A tyrosine on a helix of the target, a bacterial four-helix bundle protein, lay in the middle of the site, with residues from two helices of a 74-residue minibinder gathered around its ring. All structures here were computed, and every effect described rests on a model's rating of the interface rather than on a measurement.

Target sequence: MFQFENLIVWQKSIDYADRIYDLTDRFPRDEKFGLTAQLRRAAVSISSNIAEGDGRTSKTDHARFIEIAYGSLMETISQVTLAARRQWLSDDELAKLRHAAEEIARMLSGLRRSILAPSNKQ

Starting binder sequence: SNISSIFGGGFTEEELEKALEYLQEKLKELLAEKFEAENADEKDEEKIEELEMQIRQTILEIFGVFDMLDDANN

The two are predicted to dock like this:
């Protein structure tokens, strides 16, 4: 088992991306290479960057990947807000995604702070 | 990296939460602009690069506010 698989924030980011895949299955087929593809790509990028950061020995490199993961998380929020405005998602579905994203954001912040704190464990 | 760090904390939790809300909204707007620029018929690569720089900087500012909020609660 790889170490990043034990990170709760990684596990929740996988669940978040899985939910994005489920919801985007219902998007218009014309969006297959548009918003659907871009949203799915952004969602997967969250967990991918968390995992890549965990593999870095440099604290600044690790923190940079966490910052990128946060950017990808916010990208999904911007995109699902658009999808809800187009009525491809309900307001309730948007609210649930936002709630999950807020939890992940807090965990990314805590992880980044922990990485940059003085420590003997690298 | 400014008056707050030199003269100690001057921001209340309410002020930090308002700053966070502002920065997060700014980030959402920058990301929406980047999305539109990337999907435009004629891509302006210089504009996209500028947006990426602003997005990066805004993310760093957000994490700075998160850190200040955590410090205020300790």
């Amino acid at each position: 088992m790889f170490q990043f698989e034990n990170l709760i924030v990684w596990q929740k980011s996988i669940d978040y991306a899985d939910r994005i895949y489920d919801l985007t299955d219902r998007f218009p087929r014309d969006e297959k290479f548009g918003l659907t593809a871009q949203l799915r790509r952004a969602a997967v990028s969250i967990s991918s960057n968390i995992a890549e950061g965990d593999g870095r020995t440099s604290k600044t490199d690790h923190a940079r990947f966490i910052e990128i993961a946060y950017g990808s998380l916010m990208e999904t929020i911007s995109q699902v807000t658009l999808a809800a405005r187009r009525q491809w998602l309900s307001d309730d579905e948007l609210a649930k995604l936002r709630h999950a994203a807020e939890e992940i954001a807090r965990m990314l912040s805590g992880l980044r702070r922990s990485i940059l704190a003085p420590s003997n464990k690298q | 990296s400014n008056i707050s760090s030199i003269f100690g904390g001057g921001f209340t939790e309410e002020e930090l939460e308002k700053a966070l809300e502002y920065l997060q909204e700014k980030l959402k707007e920058l990301l929406a602009e980047k999305f539109e620029a990337e999907n435009a018929d004629e891509k302006d690569e210089e504009k996209i690069e500028e947006l990426e720089m602003q997005i990066r900087q805004t993310i760093l500012e957000i994490f700075g506010v998160f850190d200040m909020l955590d410090d205020a609660n300790n």

The tyrosine was the target's Y70. From the binder's second helix, Q24 hydrogen-bonded to it and L27 lay against it, while L31 and F35 extended the contact toward the target's M74, E75, L35 and Q38. The binder's third helix brought I59, I62, F63 and F66 to the same ring, and its D67 and D70 formed salt bridges with the target's R112 and R113. Each design was made from, and compared with, the best one so far, called the parent sequence.

The first design, L31I/I59K, was predicted to be very harmful. In the parent, the binder's L31 had rested on the target's M74 and E75, and its I59 on E67 and Y70. After the swaps, the model could not place the binder with confidence. Isoleucine branches closer to the backbone than leucine, and lysine brings a charge that is costly to bury, so either could have disturbed the fit.

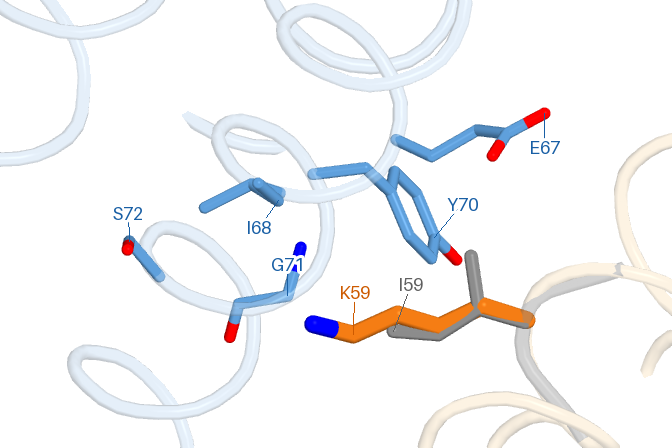
I59K, laid onto the parent's pose near the target's E67, Y70 and G71, with the old side chain gray, the new one orange and target residues blue. Each close-up shows one of several predicted models, with close polar atoms joined by dashes; the text follows the consensus of the predictions, so the two can differ.

F66H was predicted to be harmful. The binder's phenylalanine had touched both Y70 and S109 of the target, whereas histidine kept only S109. The smaller, more polar ring was probably a poorer partner for the tyrosine.

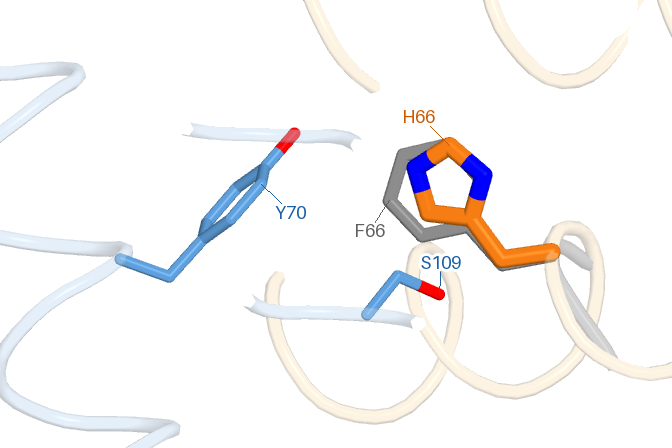
F66H beside the target's Y70 and S109.

For L27A/F63Y, the prediction was one of severe harm. The binder's L27 had covered the target's Y70 and M74, and F63 had sat among E67, Y70, S109 and R112. No reliable arrangement of the complex emerged for the variant. Alanine removes most of a nonpolar side chain, while tyrosine adds a hydroxyl that needs both room and a partner, and the blame could not be divided between them.

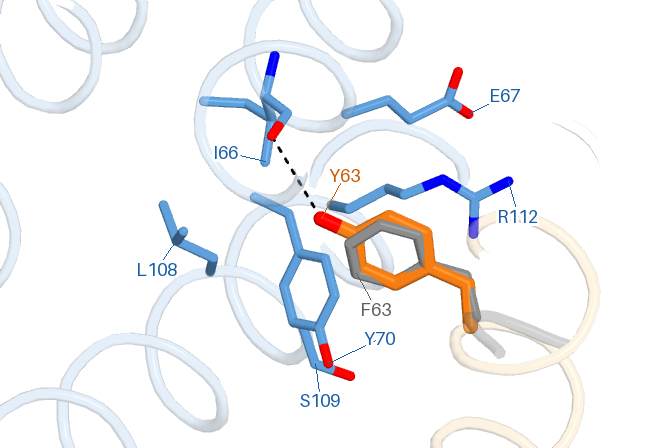
F63Y among the target's E67, Y70, S109 and R112.

A32N/F63Q was predicted to do great harm. The binder's A32 had only grazed the target's S78, while F63 had been well surrounded, and with both replaced the binding geometry became uncertain. Putting a flexible amide in place of a ring next to the target's Y70 was a plausible cause, although the bulkier asparagine may have contributed.

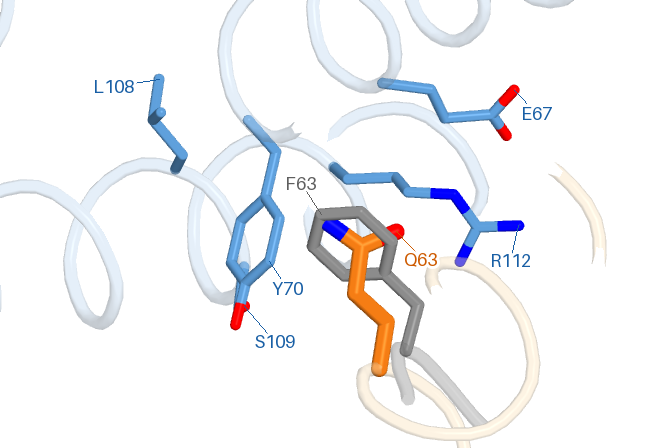
F63Q with the target's E67, Y70, S109 and R112.

The swap Q24V proved harmful in the prediction. Glutamine on the binder's second helix had hydrogen-bonded to the target's Y70, but valine merely brushed Y70 and M74. Its side chain is short and cannot form hydrogen bonds, and it apparently offered too little nonpolar contact in exchange.

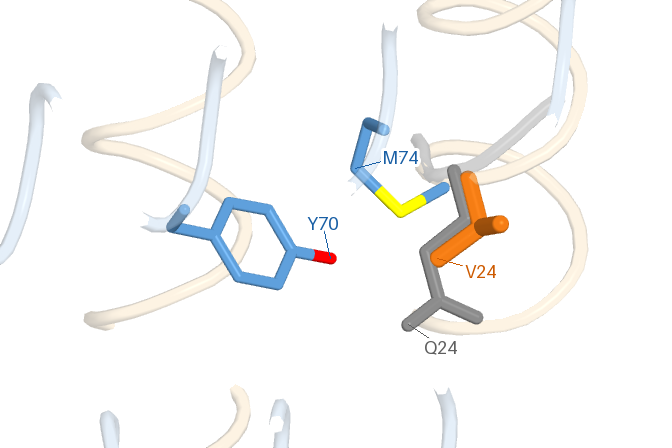
Q24V near the target's Y70 and M74.

F35K was predicted to be highly harmful. The binder's F35 had leaned on the target's L35 and Q38, and with lysine there the model no longer settled on a trustworthy complex. Since this was the only swap, the result suggested that the patch around the target's leucine needed a broad nonpolar partner, which a slender, charged side chain could not supply.

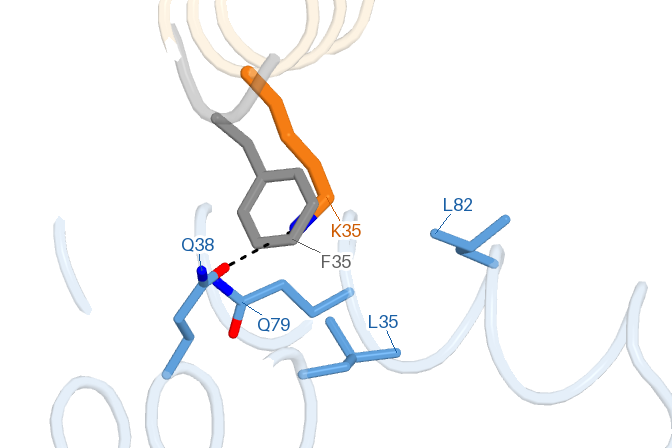
F35K with the target's L35, Q38, Q79 and L82.

A harmful effect was predicted for D67W. The aspartate, on the binder's third helix, had formed a salt bridge with the target's R112, and the tryptophan lay against R113 instead. Aromatic rings can pair well with arginine, but here the new contact seemed to be worth less than the charge pair it replaced.

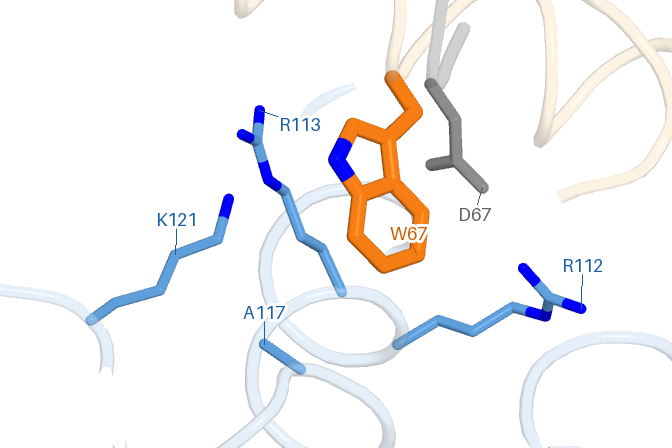
D67W next to the target's R112 and R113.

F63M, on its own, was predicted to be very harmful. Methionine still reached the target's Y70 and R112 but lost the contacts that phenylalanine had made with E67 and S109. A new contact between the binder's D67 and the target's R113 did not make up the difference. Because methionine is also hydrophobic, the likely lesson was that shape mattered, with a flat, rigid ring filling this space better than a flexible chain.

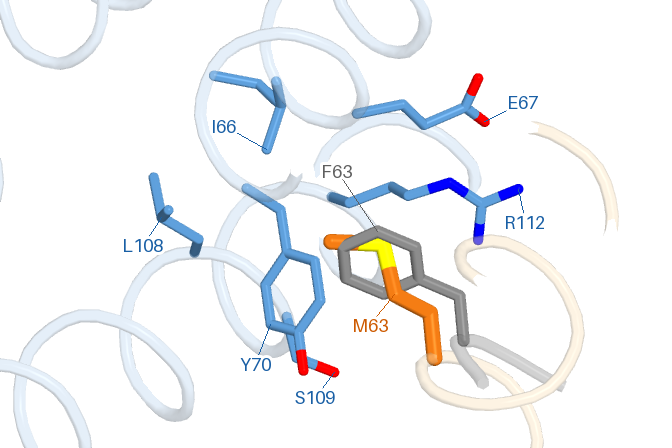
F63M surrounded by the target's E67, Y70, S109 and R112.

L31F/E33Q was predicted to be helpful, and it became the parent sequence. Phenylalanine at binder position 31 kept the leucine's contacts with the target's M74 and E75 and also reached G71. Glycine has no side chain, so it leaves a hollow on a helix surface that a larger residue opposite can fill. Elsewhere, the binder's I59 also met G71, and its K28 and A32 gained hydrogen bonds involving the backbone with the target's S78, as though the helices had settled closer together. Binder position 33 had no lasting contact with the target before or after. The contacts therefore pointed toward L31F, but neither swap was tested alone, and both were carried forward.

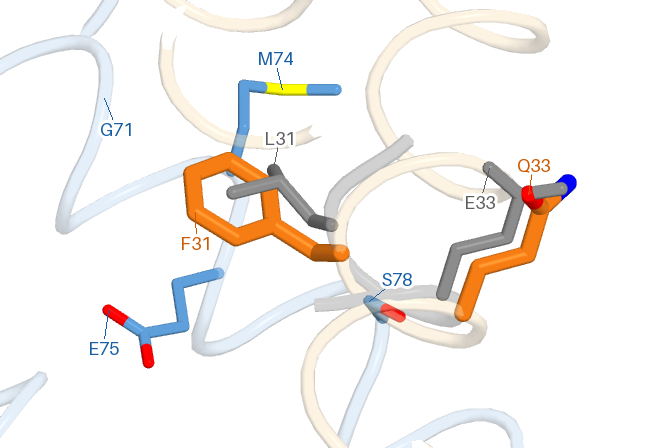
The L31F/E33Q design near the target's G71, M74, E75 and S78.

Against this new parent, I59R/D70E was predicted to be severely harmful. The binder's I59 had fitted against the target's E67, Y70 and G71, and its D70 had touched R113. The variant could not be positioned with any certainty. Arginine might have been expected to pair with the target's E67, but it is long and charged, and may have been hard to accommodate so close to G71. As with I59K, a second swap kept that explanation tentative.

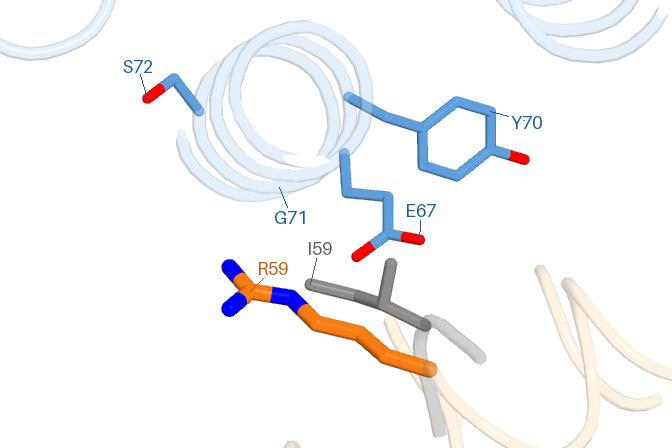
I59R facing the target's E67, Y70 and G71.

Q24W/D70E came out as very harmful in the prediction. Tryptophan preserved the hydrogen bond to the target's Y70 but lost a contact with M74 that the glutamine made in this parent. The binder's E70 still touched the target's R113, while its I59 lost contact with E67. These modest changes did not fully explain so large a drop. D70E had now appeared in two poor designs, which made it suspect without establishing its role.

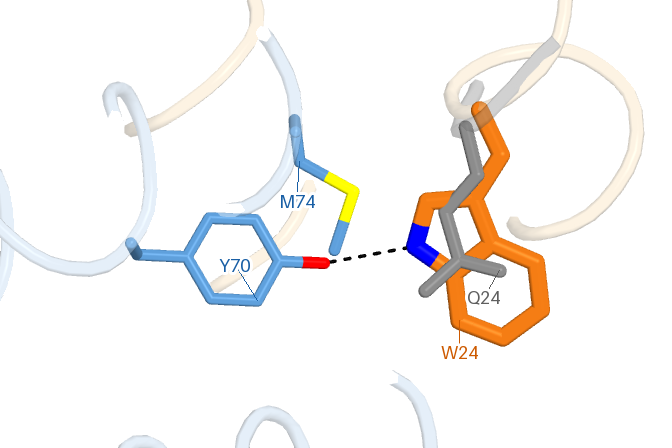
Q24W alongside the target's Y70 and M74.

Great harm was predicted for A32D/F63M. In the parent, the binder's A32 had a backbone hydrogen bond with the target's S78, and F63 retained its place among E67, Y70, S109 and R112. The variant gave no dependable model of the complex. F63M had already been very damaging alone in the earlier parent and may have been enough here, so little could be learned about the aspartate.

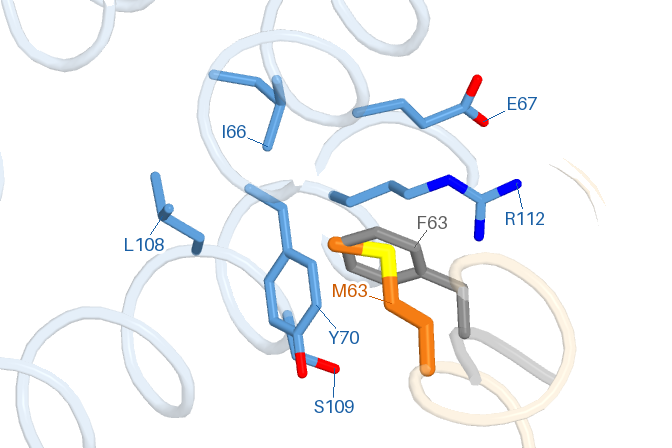
F63M near the target's E67, Y70, S109 and R112.

The design I59L/D71A was predicted to be harmful. Leucine at binder position 59 stayed against the target's Y70 and G71 but no longer reached E67. Alanine at binder position 71 gave up the aspartate's salt bridge with the target's R113 and made no persistent contact in its place. Each swap thus removed an interaction, and either loss could have accounted for the result.

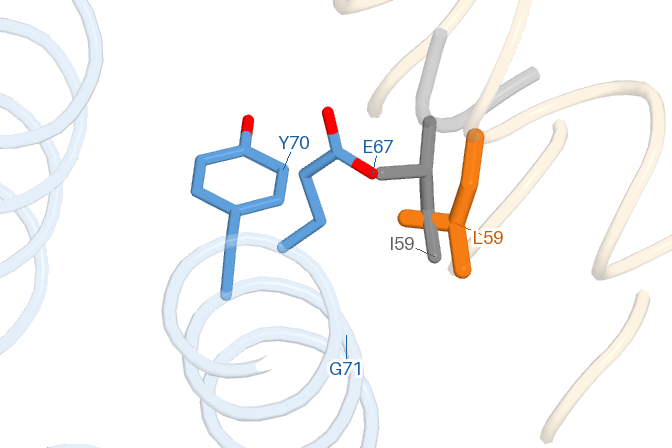
I59L with the target's E67, Y70 and G71.

With F31W, the predicted effect was harmful. Tryptophan kept the phenylalanine's contacts with the target's G71, M74 and E75, and even added a hydrogen bond to the backbone of G71. The contacts alone therefore did not explain the decline. One possibility was that the hollow had room for a single ring, and that the larger indole strained the fit of the surrounding helices.

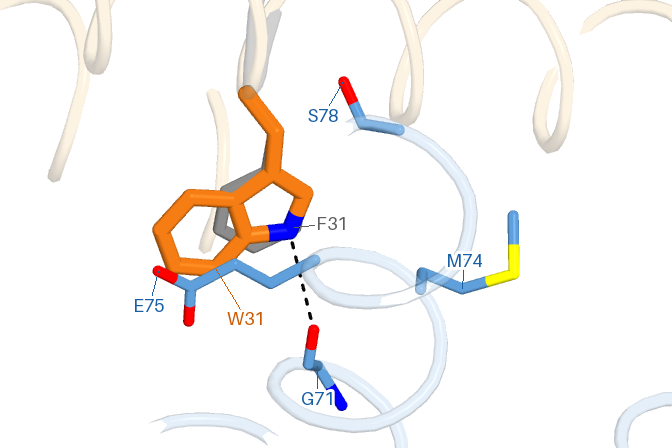
F31W against the target's G71, M74, E75 and S78.

L27N was predicted to harm the interface. The binder's leucine had lain across the target's Y70 and M74, whereas asparagine made only a glancing contact with M74. The binder's L60 gained a contact with the target's E67, but the design still fell behind the parent. A short polar amide was probably a poor cover for the nonpolar surfaces of tyrosine and methionine.

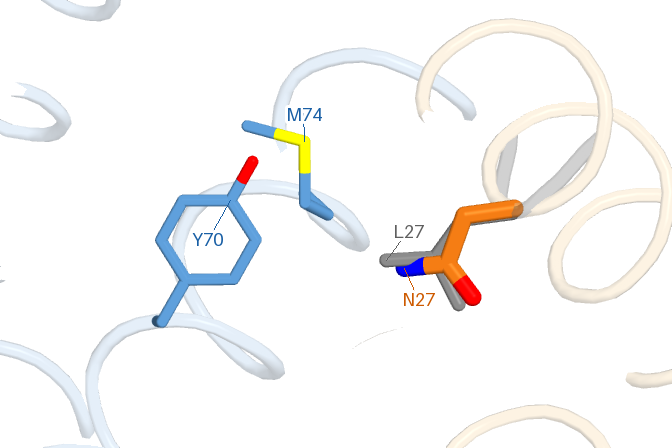
L27N close to the target's Y70 and M74.

A helpful effect was predicted for K28I, which was carried forward into the new parent sequence. The binder's lysine had touched the target's I77 and S78 and made a backbone hydrogen bond with S78. Isoleucine kept all of this and added a contact with M74. A branched hydrocarbon side chain probably suited the surface formed by the target's methionine and isoleucine better than a charged one. The swap also removed a positive charge that, in the starting design, had been close to the target's R98.

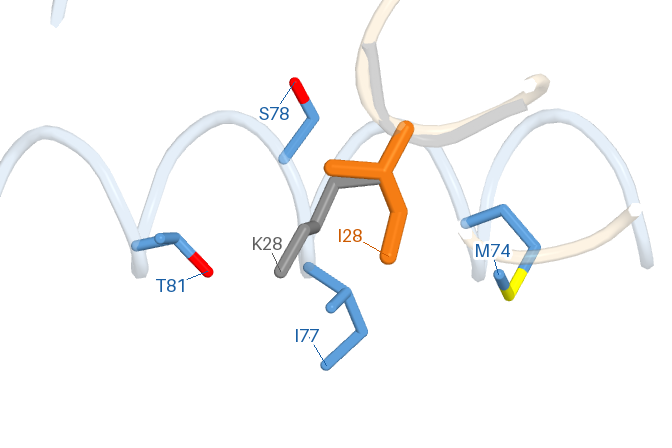
K28I with the target's M74, I77 and S78.

L60S was predicted to be harmless, though it brought no gain and was not kept. The binder's leucine had only skimmed the target's E67, and serine made no regular contact at all. The binder's R56 also ceased to lie near the like-charged R64 of the target. Position 60 appeared to be peripheral enough for a large nonpolar residue to give way to a small polar one.

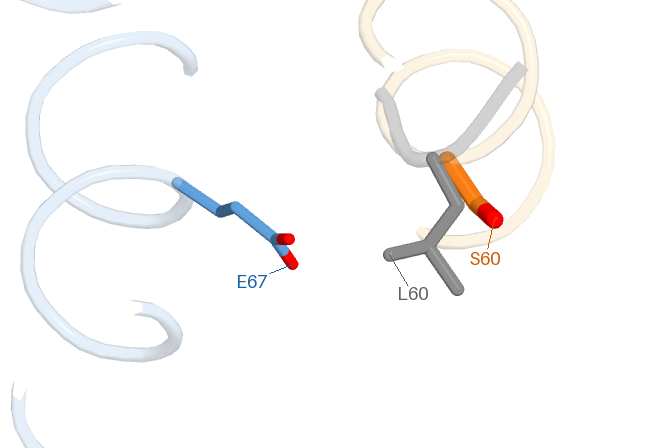
L60S near the target's E67.

N39L, too, was harmless according to the prediction, and the parent stayed as it was. The binder's asparagine had hydrogen-bonded to the target's Q38, while leucine only just reached G34, which the binder's F35 now touched as well. Either the hydrogen bond at this edge of the site contributed little, or the new contacts offset its loss.

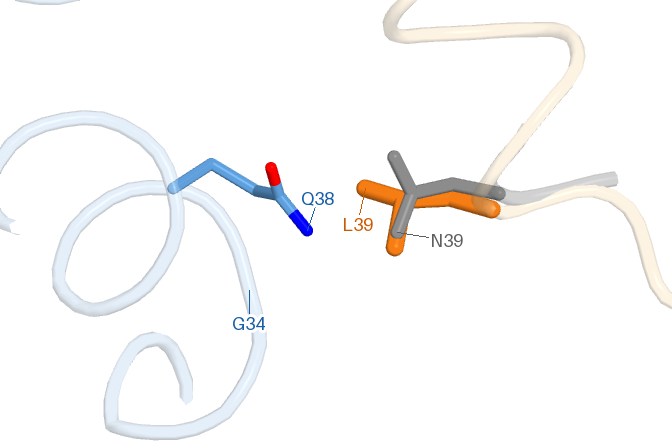
N39L beside the target's G34 and Q38.

The best design overall carried K28I/L31F/E33Q. It was predicted to be far better than the starting design, and its interface was modelled with confidence.

Final binder sequence: SNISSIFGGGFTEEELEKALEYLQEKLIELFAQKFEAENADEKDEEKIEELEMQIRQTILEIFGVFDMLDDANN

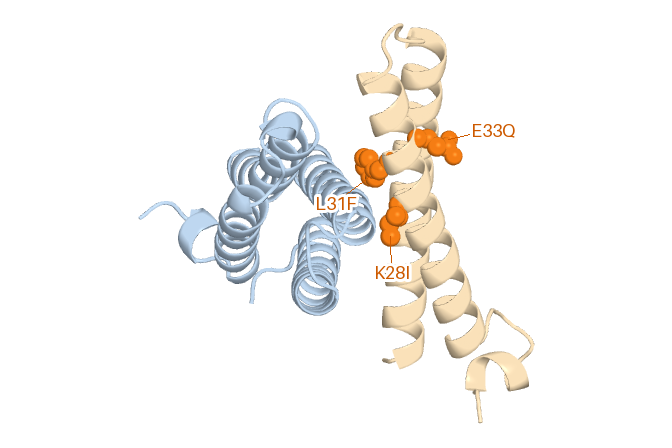
The final complex, with the target pale blue, the binder pale orange and the side chains changed by K28I/L31F/E33Q shown as orange spheres.

For this target, the predictions favored a closely fitted nonpolar core around its Y70 and M74. On the binder's third helix, that meant phenylalanine at 63 and 66, where methionine and histidine respectively fell short. Isoleucine stayed at 59, although its alternatives were only tried alongside other swaps. On the second helix, they favored leucine at 27 and isoleucine at 28 against the target's M74, phenylalanine rather than tryptophan at 31 over the target's G71, and phenylalanine at 35 against the target's L35, Q38 and L82.

Around that core, the predictions favored glutamine at binder position 24, hydrogen-bonded to the target's Y70, and acidic residues facing the target's R112 and R113, with the clearest evidence for the binder's D67 and less direct support for its D70 and D71. Binder positions 39 and 60 tolerated the swaps tried. The changes to avoid were putting polar or charged side chains into the core, replacing its phenylalanines with flexible chains, and adding bulk where a single ring already fitted, even when doing so offered another hydrogen bond.